The target is phospholipase D from Campylobacterales.

Target sequence: MKLFFILLLSINIYAQNTLYFFPQDSLEATKDIEKLITNSKENIDIAMYNFGHKKFAKLLNEAQKRGVNVNVFYDKKDVDFKDIKSKKVDKKLHTKIAIFDKRIVVFGSPNWTKKSFNNNYEVLYITDDKKLVSKFNEFFKTLD

Starting antibody Fv, with heavy (HC) and light (LC) chains each numbered sequentially: VH: EVQLQESGTELVKPGASVKISCKASGYDITDYPMHWVKQRPEQGLEWIGYIDPLQGWIKYNEKFKVKATLTADQSSSTAYMQLNSLTSEDSAVYFCKRSGGFLEFGDYWGQGTTLTVSS VL: DIELTQSPSSLSASLGGKVTITCKASQDIYKNLGWYQHKPGKGPRLLIHYADTLQPGIPSRFRGSGSGRDYSFSISNLEGGDIATYYCLQDLAKATFGGGTKLEIK

Computed backbone of the complex, before any changes:
């Protein structure tokens, strides 16, 4: 069936709906998150229970320097957000969400830590579905 | 299926303004940013800027920040570029181009609008 | 703004040969670089995105590579239809084009 080959290529070319299961997909998920951070043009919103992933933080700081509006809401962190607007929230924040250019959302079980990406069973989803992204954008408005 | 239809060739006098249109079909114009590119044979391709019709975000190449104004109208599915205070240096072909998705590079260009500025 | 230095500005090569074009960015662009083919009277055509990923329908004799600031693009087994001007484009924050490379085939 020629169609299944085309569909596989479309999934890799389009960041439409990609489901990742760690550990087998953790390297691919890491690379795709790095691409999202470096390809974002305008805005990155993150609501992360535990942010300790040094490389993701480095790339976010560099995106901020390029003029991308980066906002991080967190409960715990072990990284330096330099000039990034970051806020420890006043309620328990147990989410693991990032939205890129208000058009692509990443969410799932993993905290953004090396332990979660290297050592844990996790599930992570990336989607550009307009209805889902809209719901997530509305959620971020509640964190103000 | 995605098509970008630009306004036709324009002949204008120095000092005037012109508004070039780019009508999108086959998708919702708010789903992707729209870029504008200037093409002259001796100068090559120059990026002018983009507009995100959903968010209202606009970025310009610094060279064009005063020259160009980008707008979009979702109800007509049309992006616009206005060029002001025209000179012979503005004579060129102007393209609109749709941005691709994150892991997808869409390659959708308008047919080009030839602008001639002459007295 | 991020500058792209594209080299050479022109090339002459034989049918069936190979050419290489380079593009150097003024800062790390994290592979946010595309390669375009432009022929007179037509709109530009994207060949390669994200430095090394071939667009659908583009032959594998077109190749891209690179990371950081240094990127290259090659065409193998040159055909007459490859006569064009080629551009690199970075789009990390604000897009910019390289100066272009005019390819002629003897």
């Amino acid at each position: 069936m020629k169609l299944f080959f085309i569909l596989l290529l479309s999934i890799n070319i389009y960041a439409q709906n990609t489901l990742y299961f760690f550990p087998q997909d953790s390297l691919e998920a890491t690379k795709d998150i790095e691409k999202l951070i470096t390809n974002s043009k305008e805005n990155i919103d993150i609501a992360m229970y535990n942010f300790g992933h040094k490389k993701f933080a480095k790339l976010l700081n560099e995106a901020q320097k390029r003029g991308v509006n980066v906002n991080v809401f967190y409960d715990k962190k072990d990284v330096d957000f330099k000039d990034i607007k970051s806020k420890k929230v006043d309620k328990k924040l147990h989410t693991k969400i990032a939205i890129f250019d208000k058009r692509i959302v990443v969410f799932g079980s993993p905290n953004w830590t090396k332990k979660s990406f290297n050592n844990n069973y996790e599930v992570l989803y990336i989607t550009d579905d307009k209805k889902l992204v809209s719901k997530f954008n509305e959620f971020f408005k509640t964190l103000d | 299926e995605v098509q970008l239809q630009e306004s036709g060739t324009e002949l204008v006098k120095p000092g005037a303004s012109v508004k070039i249109s780019c009508k999108a079909s086959g998708y919702d114009i708010t789903d992707y940013p729209m870029h504008w590119v200037k093409q002259r044979p001796e100068q090559g391709l120059e990026w002018i800027g983009y507009i995100d019709p959903l968010q209202g975000w606009i970025k310009y190449n610094e060279k064009f920040k005063v020259k160009a104004t980008l707008t979009a109208d979702q109800s007509s599915s049309t992006a616009y570029m206005q060029l002001n205070s025209l000179t012979s240096e503005d004579s060129a072909v102007y393209f609109c181009k749709r941005s691709g998705g994150f892991l997808e590079f869409g390659d959708y260009w308008g047919q080009g609008t030839t602008l001639t500025v002459s007295s | 703004d991020i500058e792209l230095t594209q080299s050479p500005s022109s090339l002459s090569a034989s049918l069936g040969g190979k050419v290489t074009i380079t593009c150097k960015a003024s800062q790390d662009i994290y592979k946010n670089l595309g390669w375009y083919q432009h022929k007179p009277g037509k709109g530009p055509r994207l060949l390669i995105h994200y430095a090394d990923t071939l667009q659908p329908g583009i032959p594998s004799r077109f190749r891209g590579s690179g990371s950081g600031r240094d990127y290259s693009f090659s065409i193998s087994n040159l055909e007459g239809g490859d006569i064009a001007t080629y551009y690199c484009l970075q789009d990390l924050a604000k897009a910019t084009f390289g100066g272009g490379t005019k390819l002629e085939i003897k």

All structures and binding outcomes here are model predictions, and experiments might show something different.

## Mutant 1: HC 101

Changing HC glycine 101 to aspartate makes the antibody more likely to bind, by the model, and this mutant becomes the working design. The glycine, in CDR-H3, has no lasting contact, whereas the aspartate rests against target Gln16, though near the like charge of target Asp128. Elsewhere, HC Tyr50 gains contact with target Lys41 and LC Asn32 engages target Thr38 more closely, while LC Tyr30 loses its hydrogen bond to target Glu62. The added contacts, and perhaps a stiffer loop, seem to outweigh any repulsion.

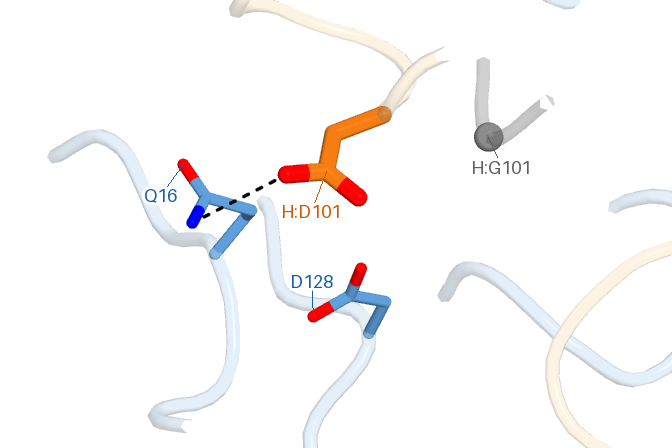
HC glycine 101 to aspartate, with the old residue in gray, the new in orange, and target Gln16 and Asp128 in blue. Dashes in these pictures mark polar contacts in a single prediction; the description keeps to bonds found in a majority of the models.

## Mutant 2: LC 50

With LC tyrosine 50 to leucine, the model finds binding far less likely, so the substitution is dropped. The CDR-L2 tyrosine lies against target Lys35, on a helix, but leucine only grazes target Asn39. The antibody shifts, separating HC Tyr50 from target Lys41 and HC Phe102 from target Leu36. A broad ring probably supports the lysine's long side chain in a way the shorter, branched leucine cannot.

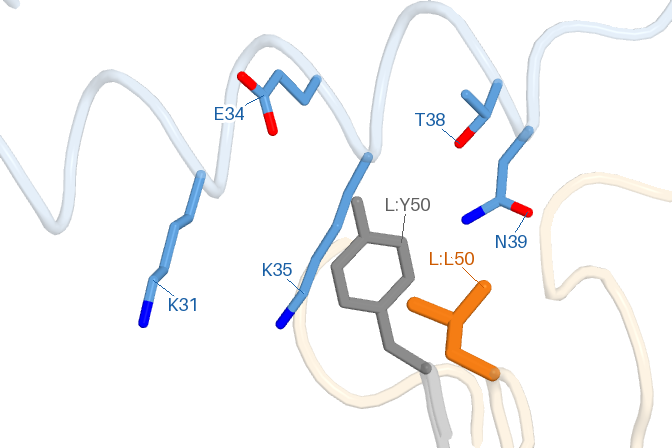
LC tyrosine 50 to leucine, beside target Lys35, Thr38 and Asn39.

## Mutant 3: HC 103, LC 30 and 32

This mutant combines HC leucine 103 to glutamine, LC tyrosine 30 to glutamate and LC asparagine 32 to valine. It is predicted to be far less likely to bind, and the working design stands.

HC 103 stays at the fringe of the interface. In CDR-L1, LC Glu30 gives up the tyrosine's contact with target Leu59 and forms a salt bridge with target Arg66, but sits close to the negative target Glu62. LC Val32 touches target Thr38 and Asn39 without the asparagine's hydrogen bond, and the antibody changes position. Losing the ring and adding repulsion is a plausible cause, though the substitutions are not separated here.

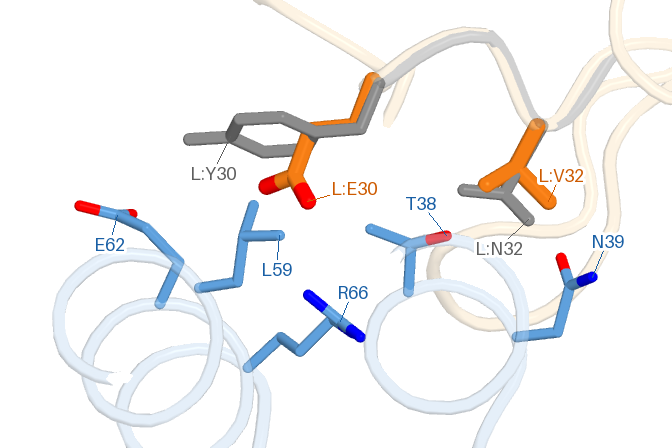
LC tyrosine 30 to glutamate and asparagine 32 to valine near target Thr38, Leu59, Glu62 and Arg66, with the old binder overlaid on the new pose.

## Mutant 4: LC 32

Alone, LC asparagine 32 to valine leaves the antibody about as likely to bind, by the model, and is not adopted. Valine still touches target Thr38 but cannot make the side-chain hydrogen bond. LC Asp91 gains a salt bridge to target Lys41, while HC Leu54 loses contact with target Arg103. The hydrogen bond looks dispensable, which points to the other two substitutions, or the combination, as the trouble in mutant 3.

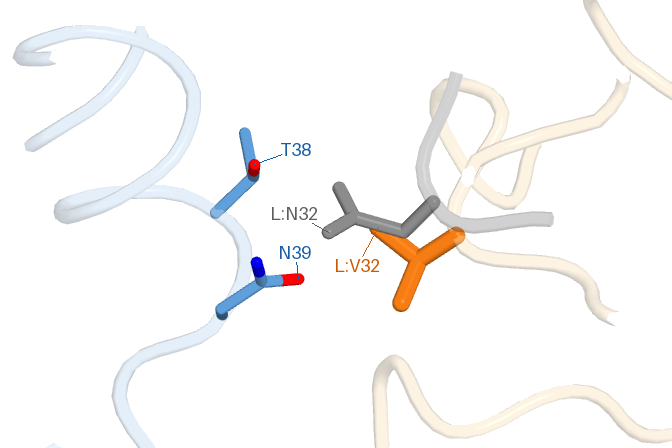
LC asparagine 32 to valine, next to target Thr38 and Asn39.

## Mutant 5: HC 27, 50 and 102, LC 30

The substitutions are HC tyrosine 27 to leucine, HC tyrosine 50 to lysine, HC phenylalanine 102 to histidine and LC tyrosine 30 to lysine. By the model, binding becomes much less likely, and none is kept.

The mutant cannot be placed reliably, so only the old contacts are informative. HC Tyr27 has no regular partner, but HC Tyr50 hydrogen-bonds to target Glu42 and touches target Lys41. HC Phe102 sits on a hydrophobic patch of target Leu36, Ile104 and Ile126, and LC Tyr30 meets target Thr38 and Leu59. Making all three sites more polar probably removes too much packing.

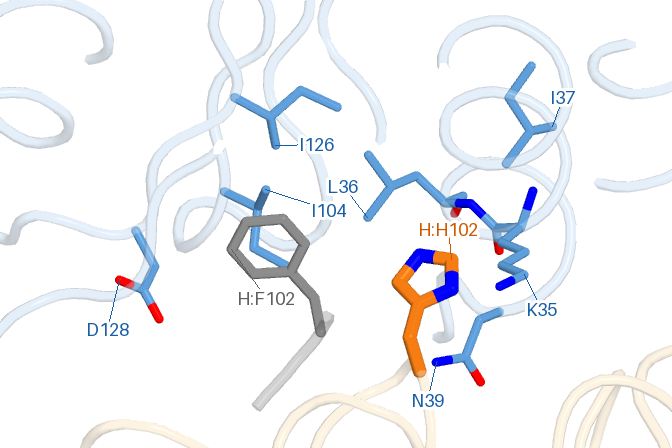
HC phenylalanine 102 to histidine near target Leu36, Ile104 and Ile126, with the mutant overlaid on the earlier pose.

## Mutant 6: HC 32 and 103, LC 32 and 92

Here HC tyrosine 32 to phenylalanine and HC leucine 103 to arginine join LC asparagine 32 to valine and LC leucine 92 to tryptophan. The model rates the mutant more likely to bind, and all four enter the working design.

In CDR-L3, LC Trp92 keeps the leucine's contacts with target Thr38 and Arg66, including a backbone hydrogen bond to the arginine, and its larger ring also reaches target Glu62. HC Arg103 settles against target Thr18, which leucine only brushes. HC Phe32 stays marginal, and LC Val32 again touches target Thr38 without a hydrogen bond.

Nearby, LC Tyr30 trades contact with target Thr38 for a hydrogen bond to target Glu62. LC Tyr50 now hydrogen-bonds to that threonine, and LC Asp91 forms a salt bridge with target Lys41. A closer LC fit may explain the gain, but no single substitution can be credited.

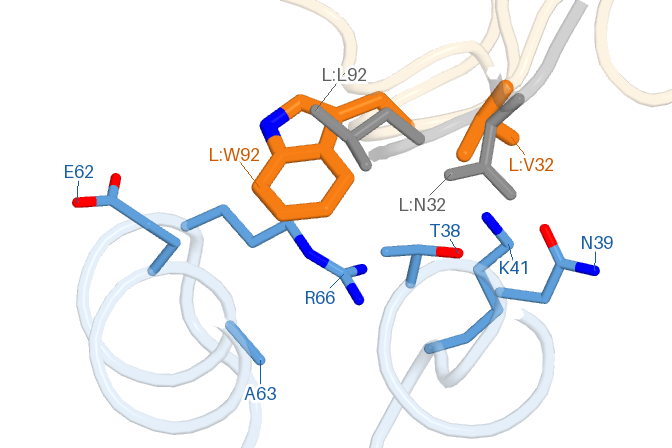
LC leucine 92 to tryptophan and asparagine 32 to valine, with target Thr38, Lys41, Glu62 and Arg66.

## Mutant 7: HC 32, 50, 52 and 103

On HC, phenylalanine 32 to methionine, tyrosine 50 to leucine, aspartate 52 to glycine and arginine 103 to histidine together make binding far less likely in the model. The working design is retained.

No dependable complex emerges. Leucine lacks the hydroxyl that HC Tyr50 offers target Glu42, and glycine cannot replace the salt bridge from HC Asp52 to target Arg103. These CDR-H2 losses may matter more than the changes at HC 32, which skims that same arginine, or HC 103, which touches target Thr18.

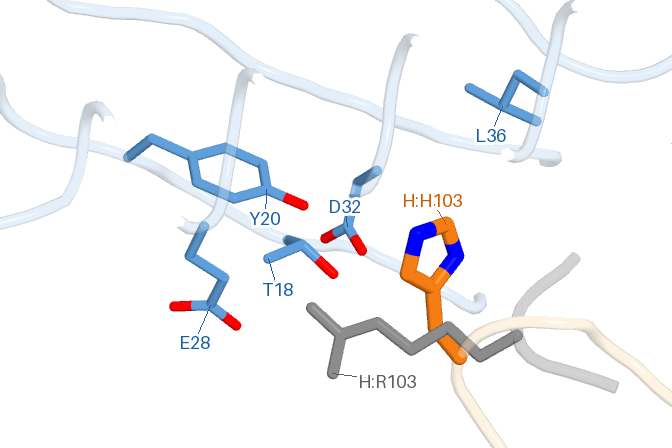
HC arginine 103 to histidine near target Thr18, Tyr20 and Asp32, with the mutant superimposed on the earlier pose.

## Mutant 8: HC 54, LC 53, 91 and 92

This mutant carries HC leucine 54 to asparagine, LC threonine 53 to tyrosine, LC aspartate 91 to lysine and LC tryptophan 92 to histidine. It is much less likely to bind, by the model, and is set aside.

Its placement is uncertain, but the old contacts suggest reasons. Lysine at LC 91 would face target Lys41, turning a salt bridge into repulsion. Histidine at LC 92 offers target Thr38, Glu62 and Arg66 less surface, and HC Asn54 may lose the leucine's packing against target Arg103. LC Thr53 has little contact to lose, only brushing target Lys35.

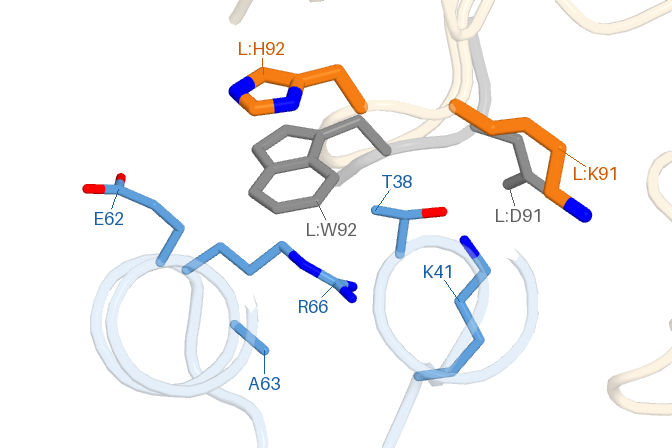
LC tryptophan 92 to histidine and aspartate 91 to lysine, placed on the earlier pose beside target Lys41, Glu62 and Arg66.

## Mutant 9: HC 53, 54, 55 and 102

The HC substitutions are proline 53 to glutamate, leucine 54 to glutamate, glutamine 55 to glutamate and phenylalanine 102 to leucine. The predicted likelihood of binding falls sharply, so the working design stays.

The original CDR-H2 residues lie by target Lys102 and Arg103, where acids might seem welcome. However, three glutamates beside HC Asp52 could repel one another, and losing proline could loosen the loop. Leucine at HC 102 also removes the ring from target Ile104 and Ile126. Without a trustworthy structure for the mutant, these remain guesses.

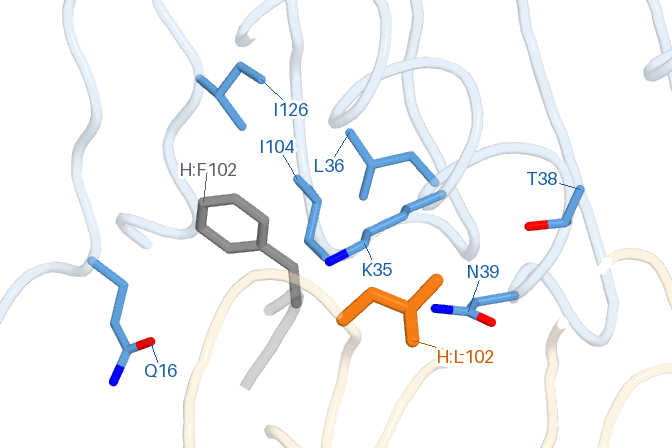
HC phenylalanine 102 to leucine, overlaid on the earlier pose near target Leu36, Ile104 and Ile126.

## Mutant 10: HC 32, 50 and 102, LC 50

HC phenylalanine 32 to leucine, HC tyrosine 50 to tryptophan, HC phenylalanine 102 to leucine and LC tyrosine 50 to glutamate give a mutant that the model considers far less likely to bind. None carries forward.

HC Leu32 remains peripheral. HC Trp50 still touches target Glu42 but loses the hydrogen bond to it and the contact with target Lys41, whose backbone also parts from HC Lys59. HC Leu102 meets target Leu36, Asn39 and Ile104 but no longer reaches target Gln16 or Ile126. LC Glu50 exchanges target Lys35 and Thr38 for a hydrogen bond to target Asn39. The new contacts apparently do not make up for those of the original rings.

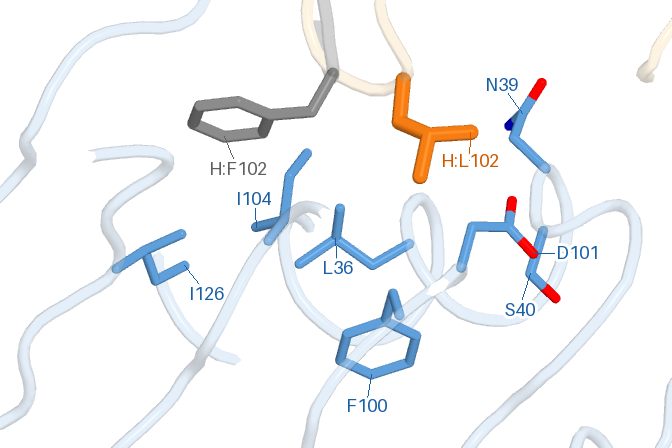
HC phenylalanine 102 to leucine, among target Leu36, Asn39, Ile104 and Ile126.

## Mutant 11: HC 55, 106 and 107

On HC, glutamine 55 to asparagine, glycine 106 to isoleucine and aspartate 107 to glutamate together make binding more likely, by the model. This mutant becomes the working design.

HC Gln55 lies against target Lys102, whereas the shorter asparagine only skims target Asp101, Lys102 and Arg103. HC 106 and 107 have no persistent target contact before or after. The contacts do not explain the gain, though an effect on the shape of CDR-H3 is possible.

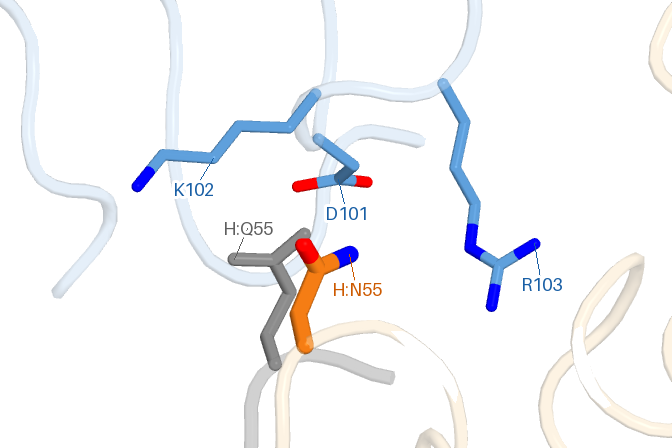
HC glutamine 55 to asparagine, beside target Asp101, Lys102 and Arg103.

## Mutant 12: HC 103

Reverting HC arginine 103 to leucine leaves the predicted likelihood of binding essentially unchanged, and the working design keeps arginine. The side chain's contact moves from target Thr18 to target Gln16, which also gains a hydrogen bond from HC Asp101. A positive charge seems unnecessary here, suggesting that the gain in mutant 6 does not rest on the arginine.

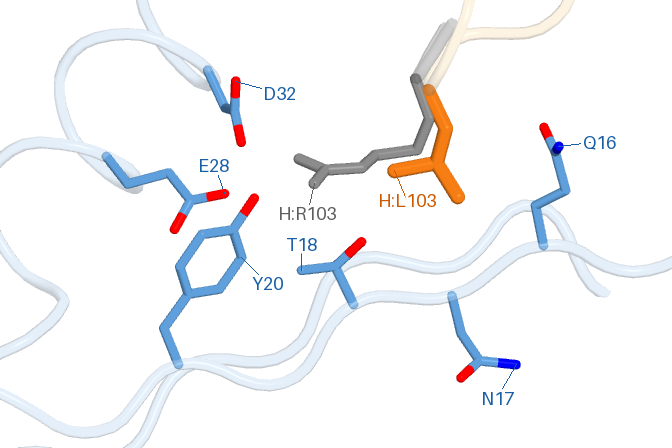
HC arginine 103 to leucine, with target Gln16, Asn17 and Thr18.

## Mutant 13: HC 26, 32 and 50, LC 92

HC glycine 26 to phenylalanine comes with HC phenylalanine 32 to glutamate, HC tyrosine 50 to glutamate and LC tryptophan 92 to glutamate. The model judges this mutant far less likely to bind, and it is discarded.

Its position on the target is unresolved. HC 26 and 32 have little or no contact beforehand, but HC Tyr50 lies against target Glu42 and LC Trp92 against target Glu62. Glutamate at those two sites would replace aromatic packing with like charges, a probable source of the loss.

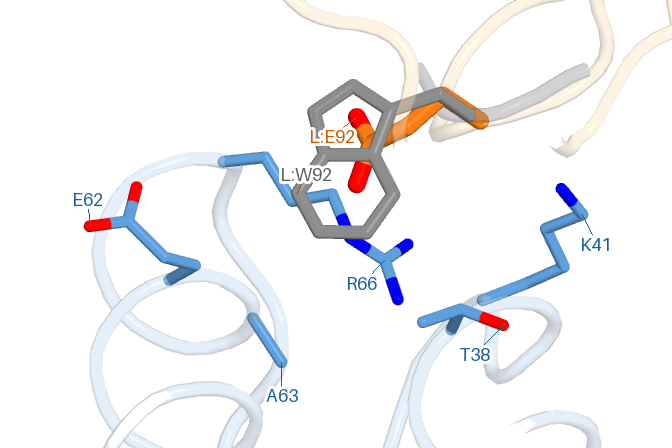
LC tryptophan 92 to glutamate near target Thr38, Glu62 and Arg66, with the mutant set on the earlier pose.

## Mutant 14: HC 102 and 103, LC 92

With HC phenylalanine 102 to proline, HC arginine 103 to leucine and LC tryptophan 92 to tyrosine, binding is much less likely, by the model. The working design is unchanged.

HC Pro102 loses the phenylalanine's hold on target Leu36, Ile104, Ile126 and Asp128, and LC Tyr92 sustains none of the tryptophan's contacts. The antibody moves, bringing HC Leu103 onto target Asp32, Lys35 and Leu36 and taking LC Tyr30 off target Glu62. Since the leucine alone is neutral, the proline, the tyrosine or both are probably responsible.

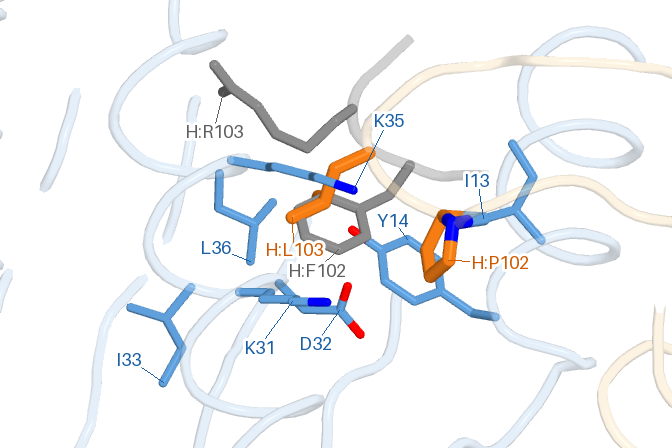
HC arginine 103 to leucine and phenylalanine 102 to proline near target Asp32, Lys35 and Leu36, with the old binder overlaid on the new pose.

## The final design and what the predictions favor

The best design is mutant 11, which by the model is far more likely to bind than the starting antibody. It carries HC Phe32, Asn55, Asp101, Arg103, Ile106 and Glu107, with LC Val32 and Trp92.

Final sequence: VH: EVQLQESGTELVKPGASVKISCKASGYDITDFPMHWVKQRPEQGLEWIGYIDPLNGWIKYNEKFKVKATLTADQSSSTAYMQLNSLTSEDSAVYFCKRSGDFREFIEYWGQGTTLTVSS VL: DIELTQSPSSLSASLGGKVTITCKASQDIYKVLGWYQHKPGKGPRLLIHYADTLQPGIPSRFRGSGSGRDYSFSISNLEGGDIATYYCLQDWAKATFGGGTKLEIK

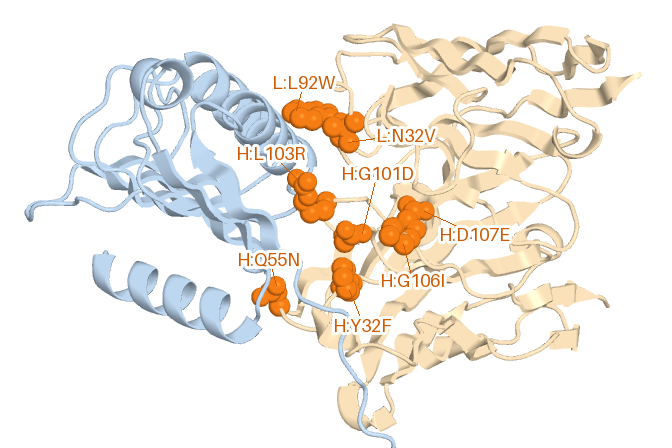
The final complex, with the target in pale blue, the binder in pale orange and side chains that differ from the start as orange spheres.

The predictions favor aromatic side chains across the interface. HC Phe102 covers target Leu36, Ile104 and Ile126, while HC Tyr50 and the untested HC Trp57 meet the region around target Glu42. Along the target's helices, LC Tyr50 engages Lys35 and Thr38, LC Tyr30 engages Leu59 and Glu62, and LC Trp92 spans Thr38, Glu62 and Arg66. Only LC Tyr50 is tested alone, so the case for the others is less direct.

Around these rings, the favored designs keep complementary charges: HC Asp28 and Asp31 with target Lys130, HC Asp52 with target Arg103, HC Lys59 with target Glu42, and LC Asp91 with target Lys41. Aspartate is preferred to glycine at HC 101. There is more freedom at LC 32, which accepts asparagine or valine, and HC 103, which accepts leucine or arginine. The predictions disfavor combinations that trade the contacting rings for smaller or charged side chains, break the salt bridges, or put acids against target Glu42 or Glu62.